Substitutions in a nanobody against N-acetylmuramoyl-L-alanine amidase

The starting design is a 125-residue nanobody with no reliably modelled position on its target, N-acetylmuramoyl-L-alanine amidase (possibly just one domain of it). All structures and binding effects here are computed, not measured.

Target: MPAGYTLDKNNVPYKKETGYYTVANVKGNNVRDGYSTNSRITGVLPNNATIKYDGAYCINGYRWITYIANNGQRCYIATGEVDKAGNRISSFGNFSAL

Starting nanobody: DVQLVESGGGSVQAGGSLRLSCAASGKTSSIAVMGWFRQAPGKEREGVAAGLWFDGSTYYADSVKGRFTVSLDNAENTVYLQMNSLKPEDTALYYCAAIDSRRRSSSPPPDFYYWGQGTQVTVSS

A model of the two together, with the target as the first chain:
Amino acid sequence: MPAGYTLDKNNVPYKKETGYYTVANVKGNNVRDGYSTNSRITGVLPNNATIKYDGAYCINGYRWITYIANNGQRCYIATGEVDKAGNRISSFGNFSAL
Amino acid sequence: DVQLVESGGGSVQAGGSLRLSCAASGKTSSIAVMGWFRQAPGKEREGVAAGLWFDGSTYYADSVKGRFTVSLDNAENTVYLQMNSLKPEDTALYYCAAIDSRRRSSSPPPDFYYWGQGTQVTVSS
């Protein structure tokens, strides 16, 4: 389990974390309704777009951020690949505090 | 098959406004997400805005947030990009593009499969 994460009620590694994520991918970043690449795509965050997130999951080979969209729906974005131990292998954007 | 056709481009002075349209035809029920992209000469194509075809979830690049607004008219199969407070830096060829709901994407980058031909926007100082 990655450092700083705890298992939630569904045994998924979760961390309550607030921050900003800025996409660094010319194609953008899929926004989904779950923390899987099989989850339904509900939007796209364009390159150089920034979103404020309120939590993170480490599951299904990725580190995900999560936030509530303007329409009230919980959204998830895969932000980078992780290994089996939860160590970051890659990043699809940049993180900043505040 | 989906066809996308942009219109509404043109020349405008800095501070002005333009409204782009992207009309979709063909099997439009397969559209999940519409996006607007732009490419200025000598620069990489960049996303400027995207939204769900059927609701109001919209996202903007930081450089256009507060100035550009996407709206959707599902009855007319058309997406709009309202561009206000235009700057010379907004000069570009603007494209609309769409994600097909029937195509699975197993990766985090989006797969914008359908593309329009583009419409030119020129903002003079």

Numbering runs sequentially along each chain. Substituted residues are the nanobody's, and the residues they touch are the target's. Each design is built on, and compared with, the best so far, called the working design.

The first substitution is P109H in CDR3, where the proline has no assignable contacts. The result is a far tighter predicted binder and becomes the working design. His109 lies against Asn25, Lys27 and Phe92, hydrogen-bonds to the Gly28 backbone, and bonds to Asn30 through its own backbone. Histidine offers both a flat ring and hydrogen-bond donors, which probably anchors the loop.

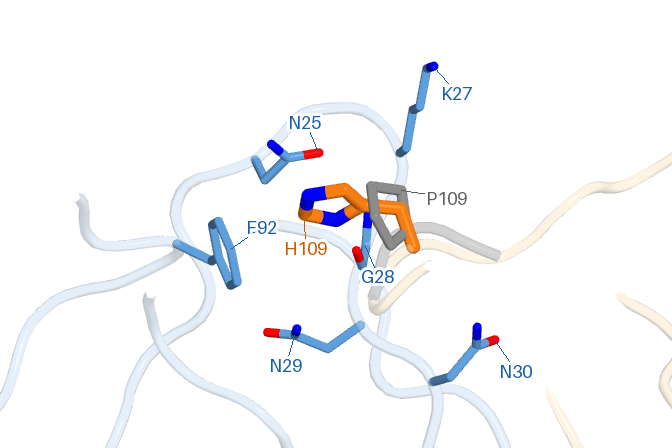
P109H near target Asn25, Lys27, Gly28, Asn30 and Phe92, with the old side chain gray, the new one orange and target residues blue. Each close-up shows one of several predicted models, with close polar atoms joined by dashes; the description keeps to bonds found in a majority of the models.

S107I replaces a CDR3 serine whose backbone hydrogen-bonds to Asn30 and Arg32. The model gives weaker binding. Both bonds survive and nanobody Pro108 adds one to Asn30, so the contacts don't explain the loss.

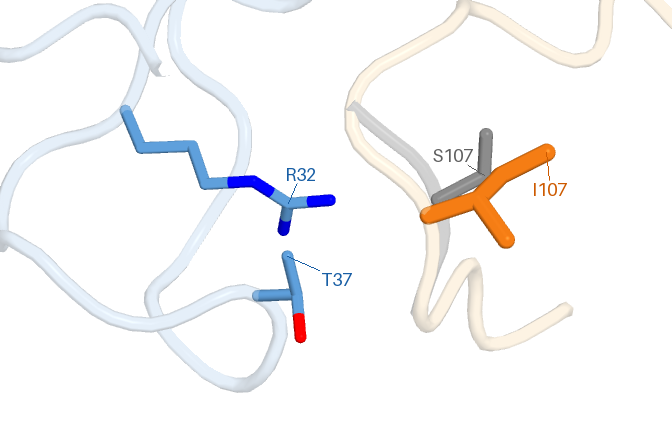
S107I beside target Arg32 and Thr37.

Tyr59 in CDR2 rests against Val31, Leu45, Ile51 and Tyr67, and hydrogen-bonds to Tyr67. For the Y59F variant, predicted binding strength falls sharply. Phenylalanine touches only Leu45 and Pro46, and nanobody Asp62 leaves Ala49. The missing hydroxyl probably holds the ring in this largely hydrophobic patch.

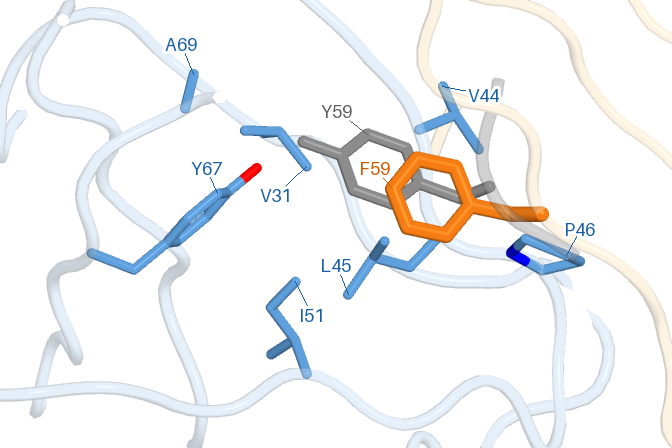
Y59F among target Val31, Leu45, Pro46, Ile51 and Tyr67.

Y59S, S107R, P108V and P110S come together. Besides changing Tyr59 and Ser107, they replace Pro108, which contacts Asn30, Tyr62 and Phe92, and Pro110, which covers Lys27 through Asn30 and Val44. Much predicted affinity is lost. No dependable pose remains, and no single substitution can be blamed.

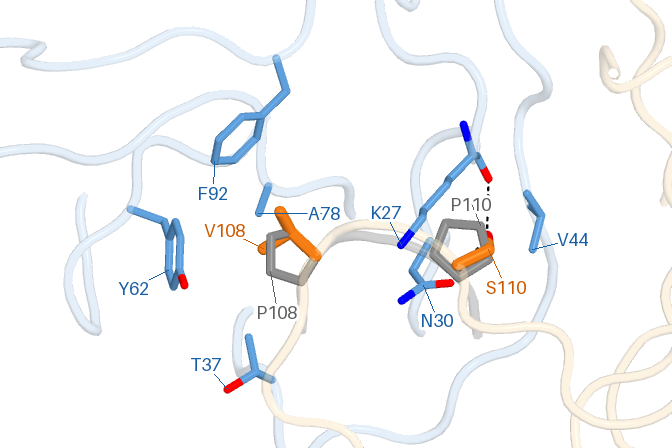
P108V and P110S near target Lys27, Asn30, Val44, Tyr62 and Phe92.

P110M alone swaps that broadly contacting proline for a flexible chain. The result is a far looser predicted binder, again without a settled pose. Proline's compact ring may both fit the surface and fix the loop's shape.

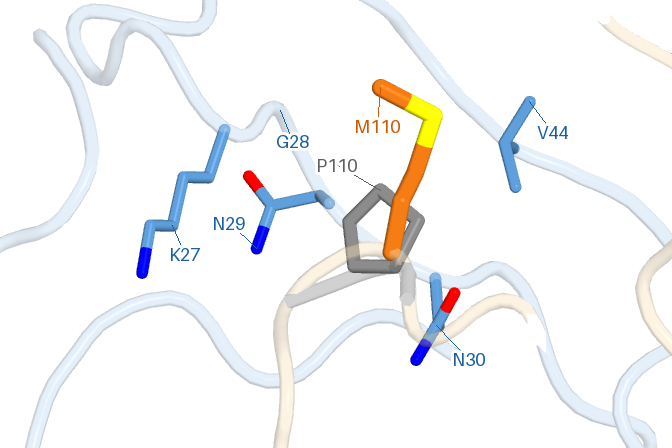
P110M beside target Lys27 through Asn30 and Val44.

L52S replaces a CDR2 leucine that leans on Thr42. Modelled binding improves, and this becomes the working design. Ser52 hydrogen-bonds to the Thr42 backbone, while nanobody Phe54 gains Arg40 and Thr42 and nanobody Asp55 bonds to Asn71. A small polar residue seems to let CDR2 settle closer.

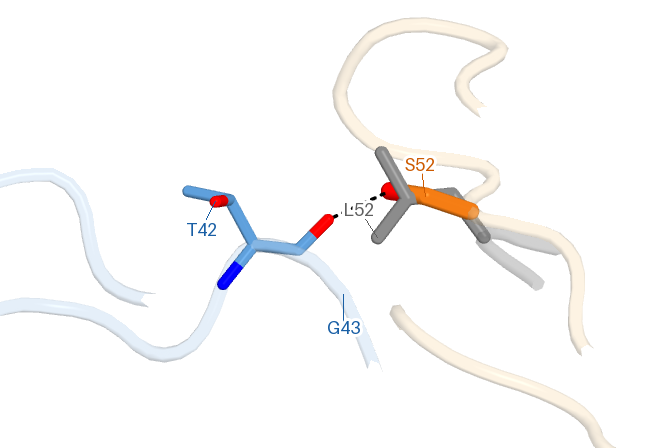
L52S beside target Thr42 and Gly43.

V33A, W53T, H109F and P110L change CDR1's Val33, which touches Gly43 and Val44, Trp53, which has no lasting contact, and the His109 and Pro110 pair over Lys27. Predicted binding strength drops steeply. Ala33 only grazes Val44, and Phe109 keeps the packing but loses the Gly28 bond. Leu110 retains proline's partners and bonds to Gly28 through its backbone. The cause can't be isolated.

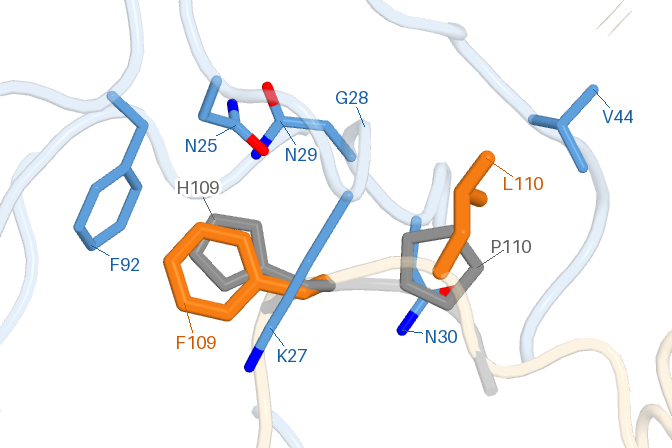
H109F and P110L near target Asn25, Lys27, Gly28, Val44 and Phe92.

P110Q puts a polar chain in place of the ring spanning Lys27 through Asn30 and Val44. It costs a great deal of computed affinity. Gln110 hydrogen-bonds to Asn30 but packs only against Val44, so one bond apparently can't replace proline's fit and rigidity.

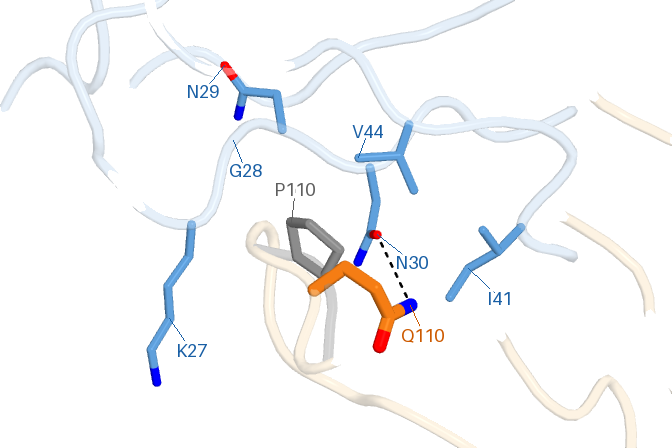
P110Q near target Lys27 through Asn30 and Val44.

Next come S52D, S106P, P108T and H109Q. Ser52 bonds to Thr42 and the Ser106 backbone to Thr37, while Pro108 and His109 flank Phe92. The predicted binder is much looser. Pro106 and Thr108 keep the old contacts, but Asp52 loses its bond, and Gln109 gives up Gly28 and Phe92 while bonding to Asn25. Either loss could contribute.

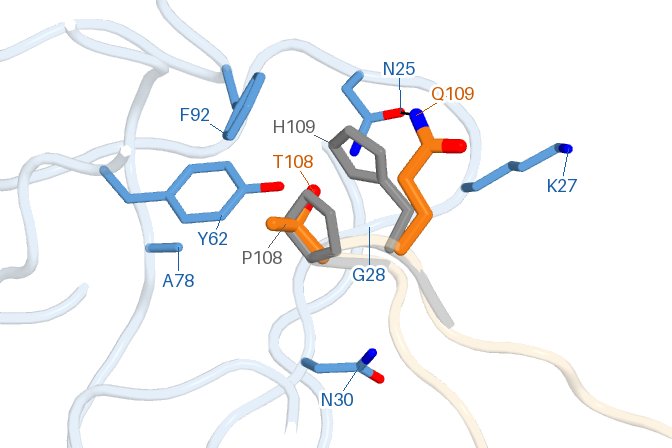
P108T and H109Q near target Asn25, Gly28, Asn30, Tyr62 and Phe92.

P108F enlarges the residue lying against Tyr62 and Phe92. The model gives severely impaired binding. Phe108 keeps Phe92 and backbone bonding to Asn30 but loses Tyr62, and nanobody Tyr59 separates from Tyr67. The bulk or the lost rigidity may shift the whole nanobody.

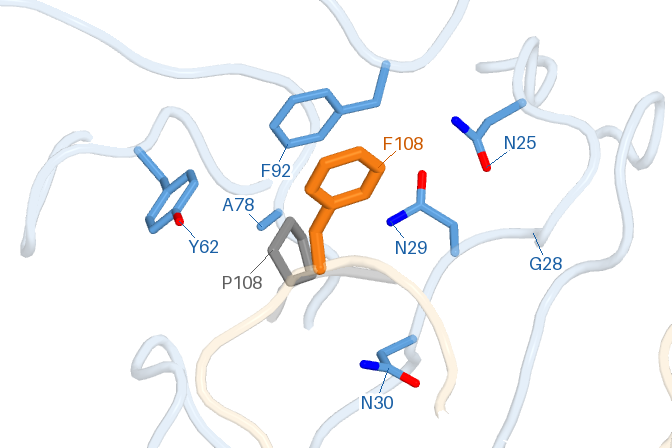
P108F near target Asn30, Tyr62 and Phe92.

Phe112 in CDR3 touches only Val44. With F112W, predicted binding strength stays about level, and the working design stands. Trp112 keeps Val44 and adds packing and a hydrogen bond at Lys27, but nanobody Lys65 loses its bond to Thr50, possibly offsetting the gains.

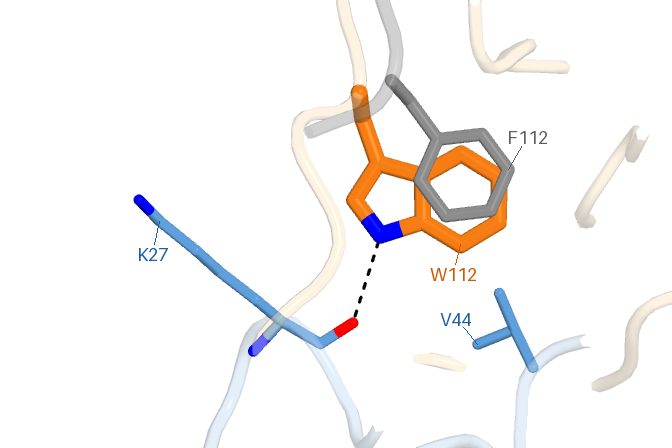
F112W beside target Lys27 and Val44.

V33T, F54L, I99M and P110L alter Val33 (on Gly43 and Val44), Phe54 (on Arg40 and Thr42), Ile99 (brushing Asn30, Ile41 and Val44) and Pro110 (over Lys27 through Asn30). Predicted affinity plunges, and the pose becomes unreliable. Losing Pro110 is a plausible contributor, given the single substitutions there.

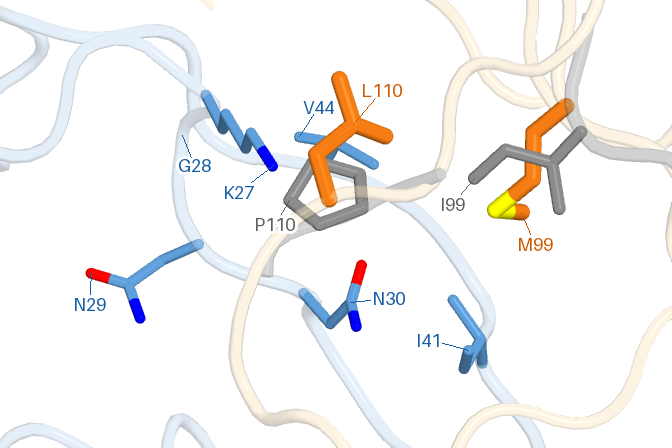
P110L and I99M near target Lys27, Asn30, Ile41 and Val44.

In the design with W53T, F54H, R104S and Y113D, only Phe54 starts with steady contacts, to Arg40 and Thr42. The result is a tighter predicted binder, and all four are carried forward. His54 keeps both contacts and hydrogen-bonds to Arg40, while the other three stay clear of the target. Nanobody Asp111 gains a salt bridge to Lys27. The new bonds may help, as may a more negative CDR3 near the target's lysine and arginines, but the credit can't be divided.

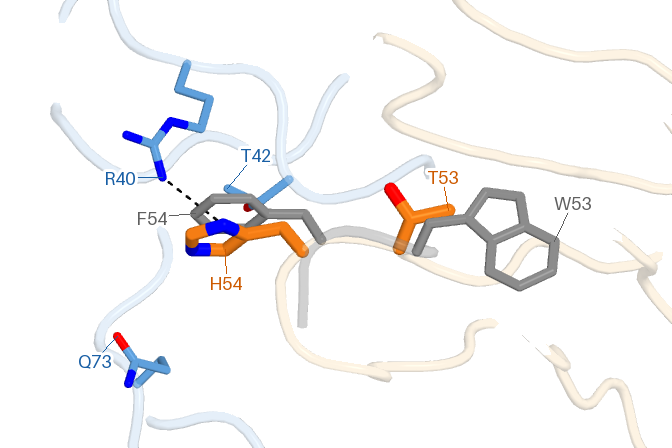
F54H and W53T near target Arg40, Thr42 and Gln73.

S52Q, D55A, S57W and D111Y replace Ser52 (bonded to Thr42), Asp55 (bonded to Asn71), Ser57 (grazing Ala69 and Asn71) and Asp111 (paired with Lys27). Modelled binding is far weaker. Gln52 moves to Gly43 and Val44, Ala55 and Trp57 make only glancing contacts, and the salt bridge disappears. Nanobody Tyr59 also loses part of its patch, suggesting that CDR2 is displaced.

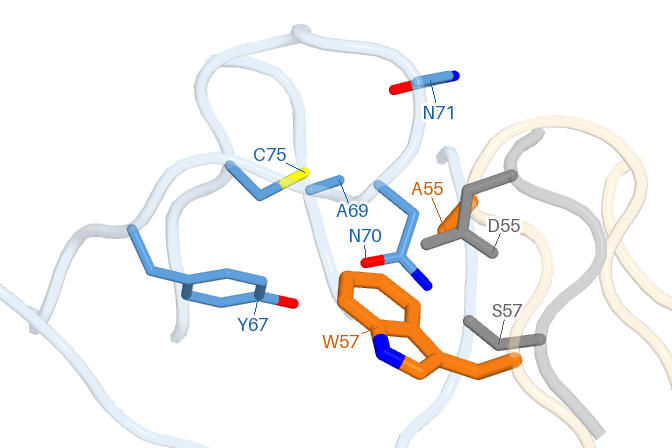
S57W and D55A near target Tyr67, Ala69, Asn71 and Cys75, with the old binder laid onto the new pose.

S30N, H109R, P110K and D111S change the nanobody's Ser30, which has no steady partner, and three consecutive residues touching Lys27. Predicted binding strength collapses, and the model finds no trustworthy placement. Adding positive charges beside Lys27 while removing its acidic partner probably contributes.

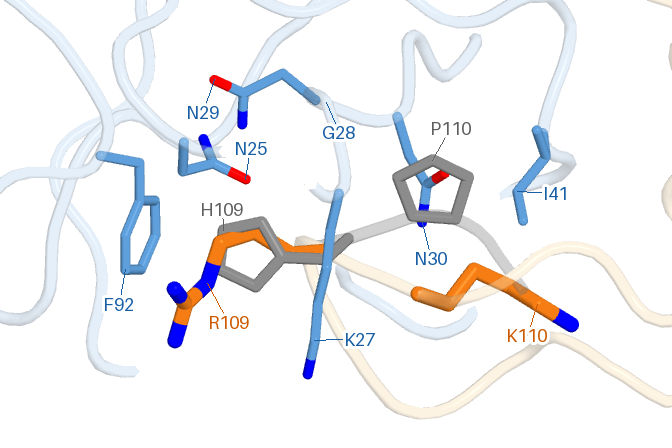
H109R and P110K near target Asn25, Lys27, Asn30 and Phe92.

Y59I replaces the tyrosine now touching Val31, Val44, Leu45, Ile51 and Tyr67. The predicted loss of affinity is large. Ile59 reaches only Leu45 and Pro46, and nanobody Asp55 and Asp62 lose contacts too. Hydrophobicity alone seems insufficient.

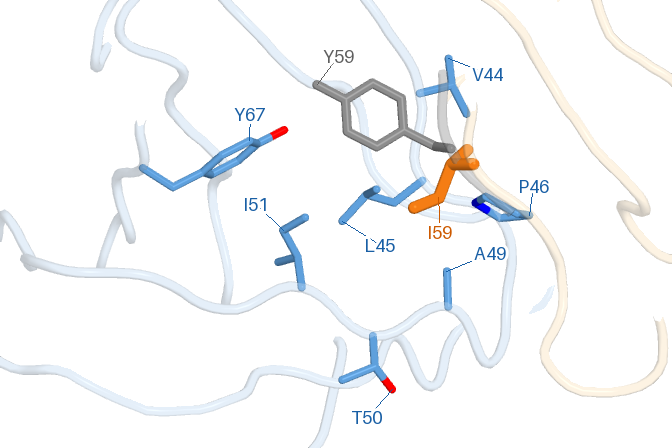
Y59I near target Val44, Leu45, Pro46, Ile51 and Tyr67.

Y59V puts a smaller branched residue in the same patch. It makes a far looser predicted binder. Val59 touches just Pro46, although nanobody His54 gains a bond to Gln73. Like phenylalanine and isoleucine, valine lacks a hydroxyl for Tyr67, which likely matters.

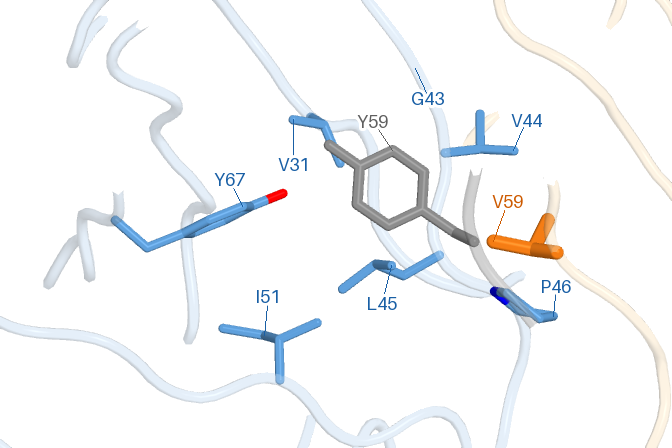
Y59V near target Val31, Pro46, Ile51 and Tyr67.

F112Y adds a hydroxyl to the ring resting on Val44. Modelled binding is essentially unaltered, and phenylalanine stays. Tyr112 only skims Val44, so this position appears tolerant of different aromatics.

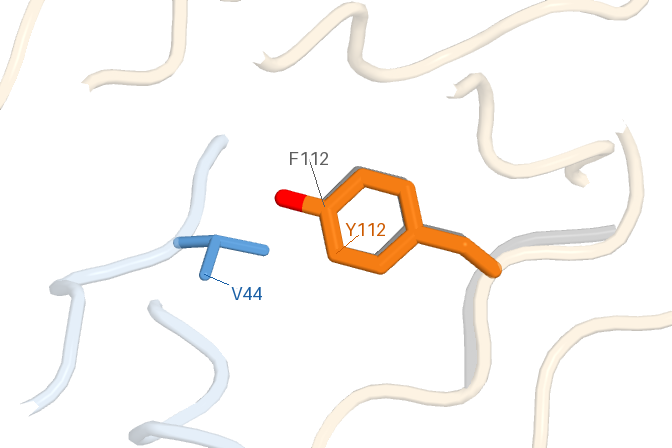
F112Y beside target Val44.

S107R replaces the serine whose backbone bonds to Asn30 and Arg32. Predicted binding strength declines. Both bonds persist, as with isoleucine, so the contacts offer no explanation; larger side chains may simply suit the loop less well.

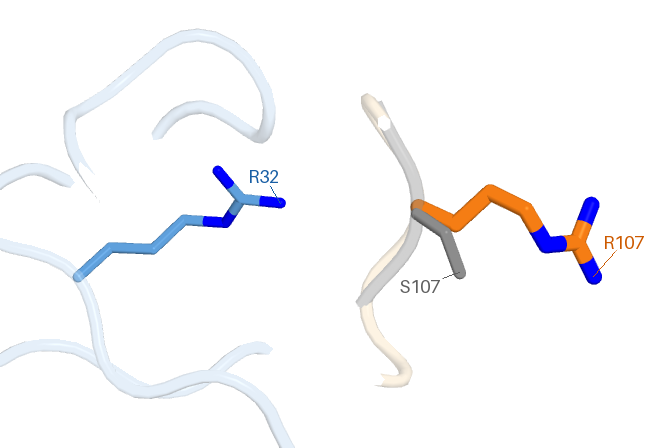
S107R beside target Arg32.

The best design overall carries L52S, W53T, F54H, R104S, P109H and Y113D. It has a confidently modelled interface and is predicted to bind far better than the start.

Final nanobody: DVQLVESGGGSVQAGGSLRLSCAASGKTSSIAVMGWFRQAPGKEREGVAAGSTHDGSTYYADSVKGRFTVSLDNAENTVYLQMNSLKPEDTALYYCAAIDSRRSSSSPHPDFDYWGQGTQVTVSS

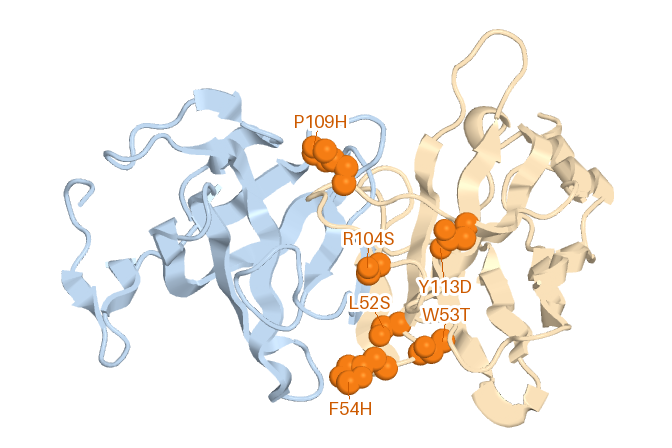
The final complex, with the target pale blue, the nanobody pale orange and side chains that differ from the start as orange spheres.

The predictions favor a CDR3 whose backbone, from Ser105 to His109, hydrogen-bonds to target Asn30, Arg32 and Thr37. It does best with a small serine at 107, rigid prolines at 108 and 110, and histidine at 109 to pack against Phe92 and bond to Gly28. Asp111 complements Lys27, though it is never tested alone, and any of the three aromatics tried serves at 112.

In CDR2, the predictions favor tyrosine at 59, with its ring in the hydrophobic patch and its hydroxyl at Tyr67, and a small polar residue at 52 for the Thr42 backbone. Nanobody His54, Asp55, Val33 and Asp62 complete the interface, with their individual contributions untested. Avoid replacing Tyr59 or Pro110, adding bulk at 107 or 108, and probably placing positive charge near target Lys27.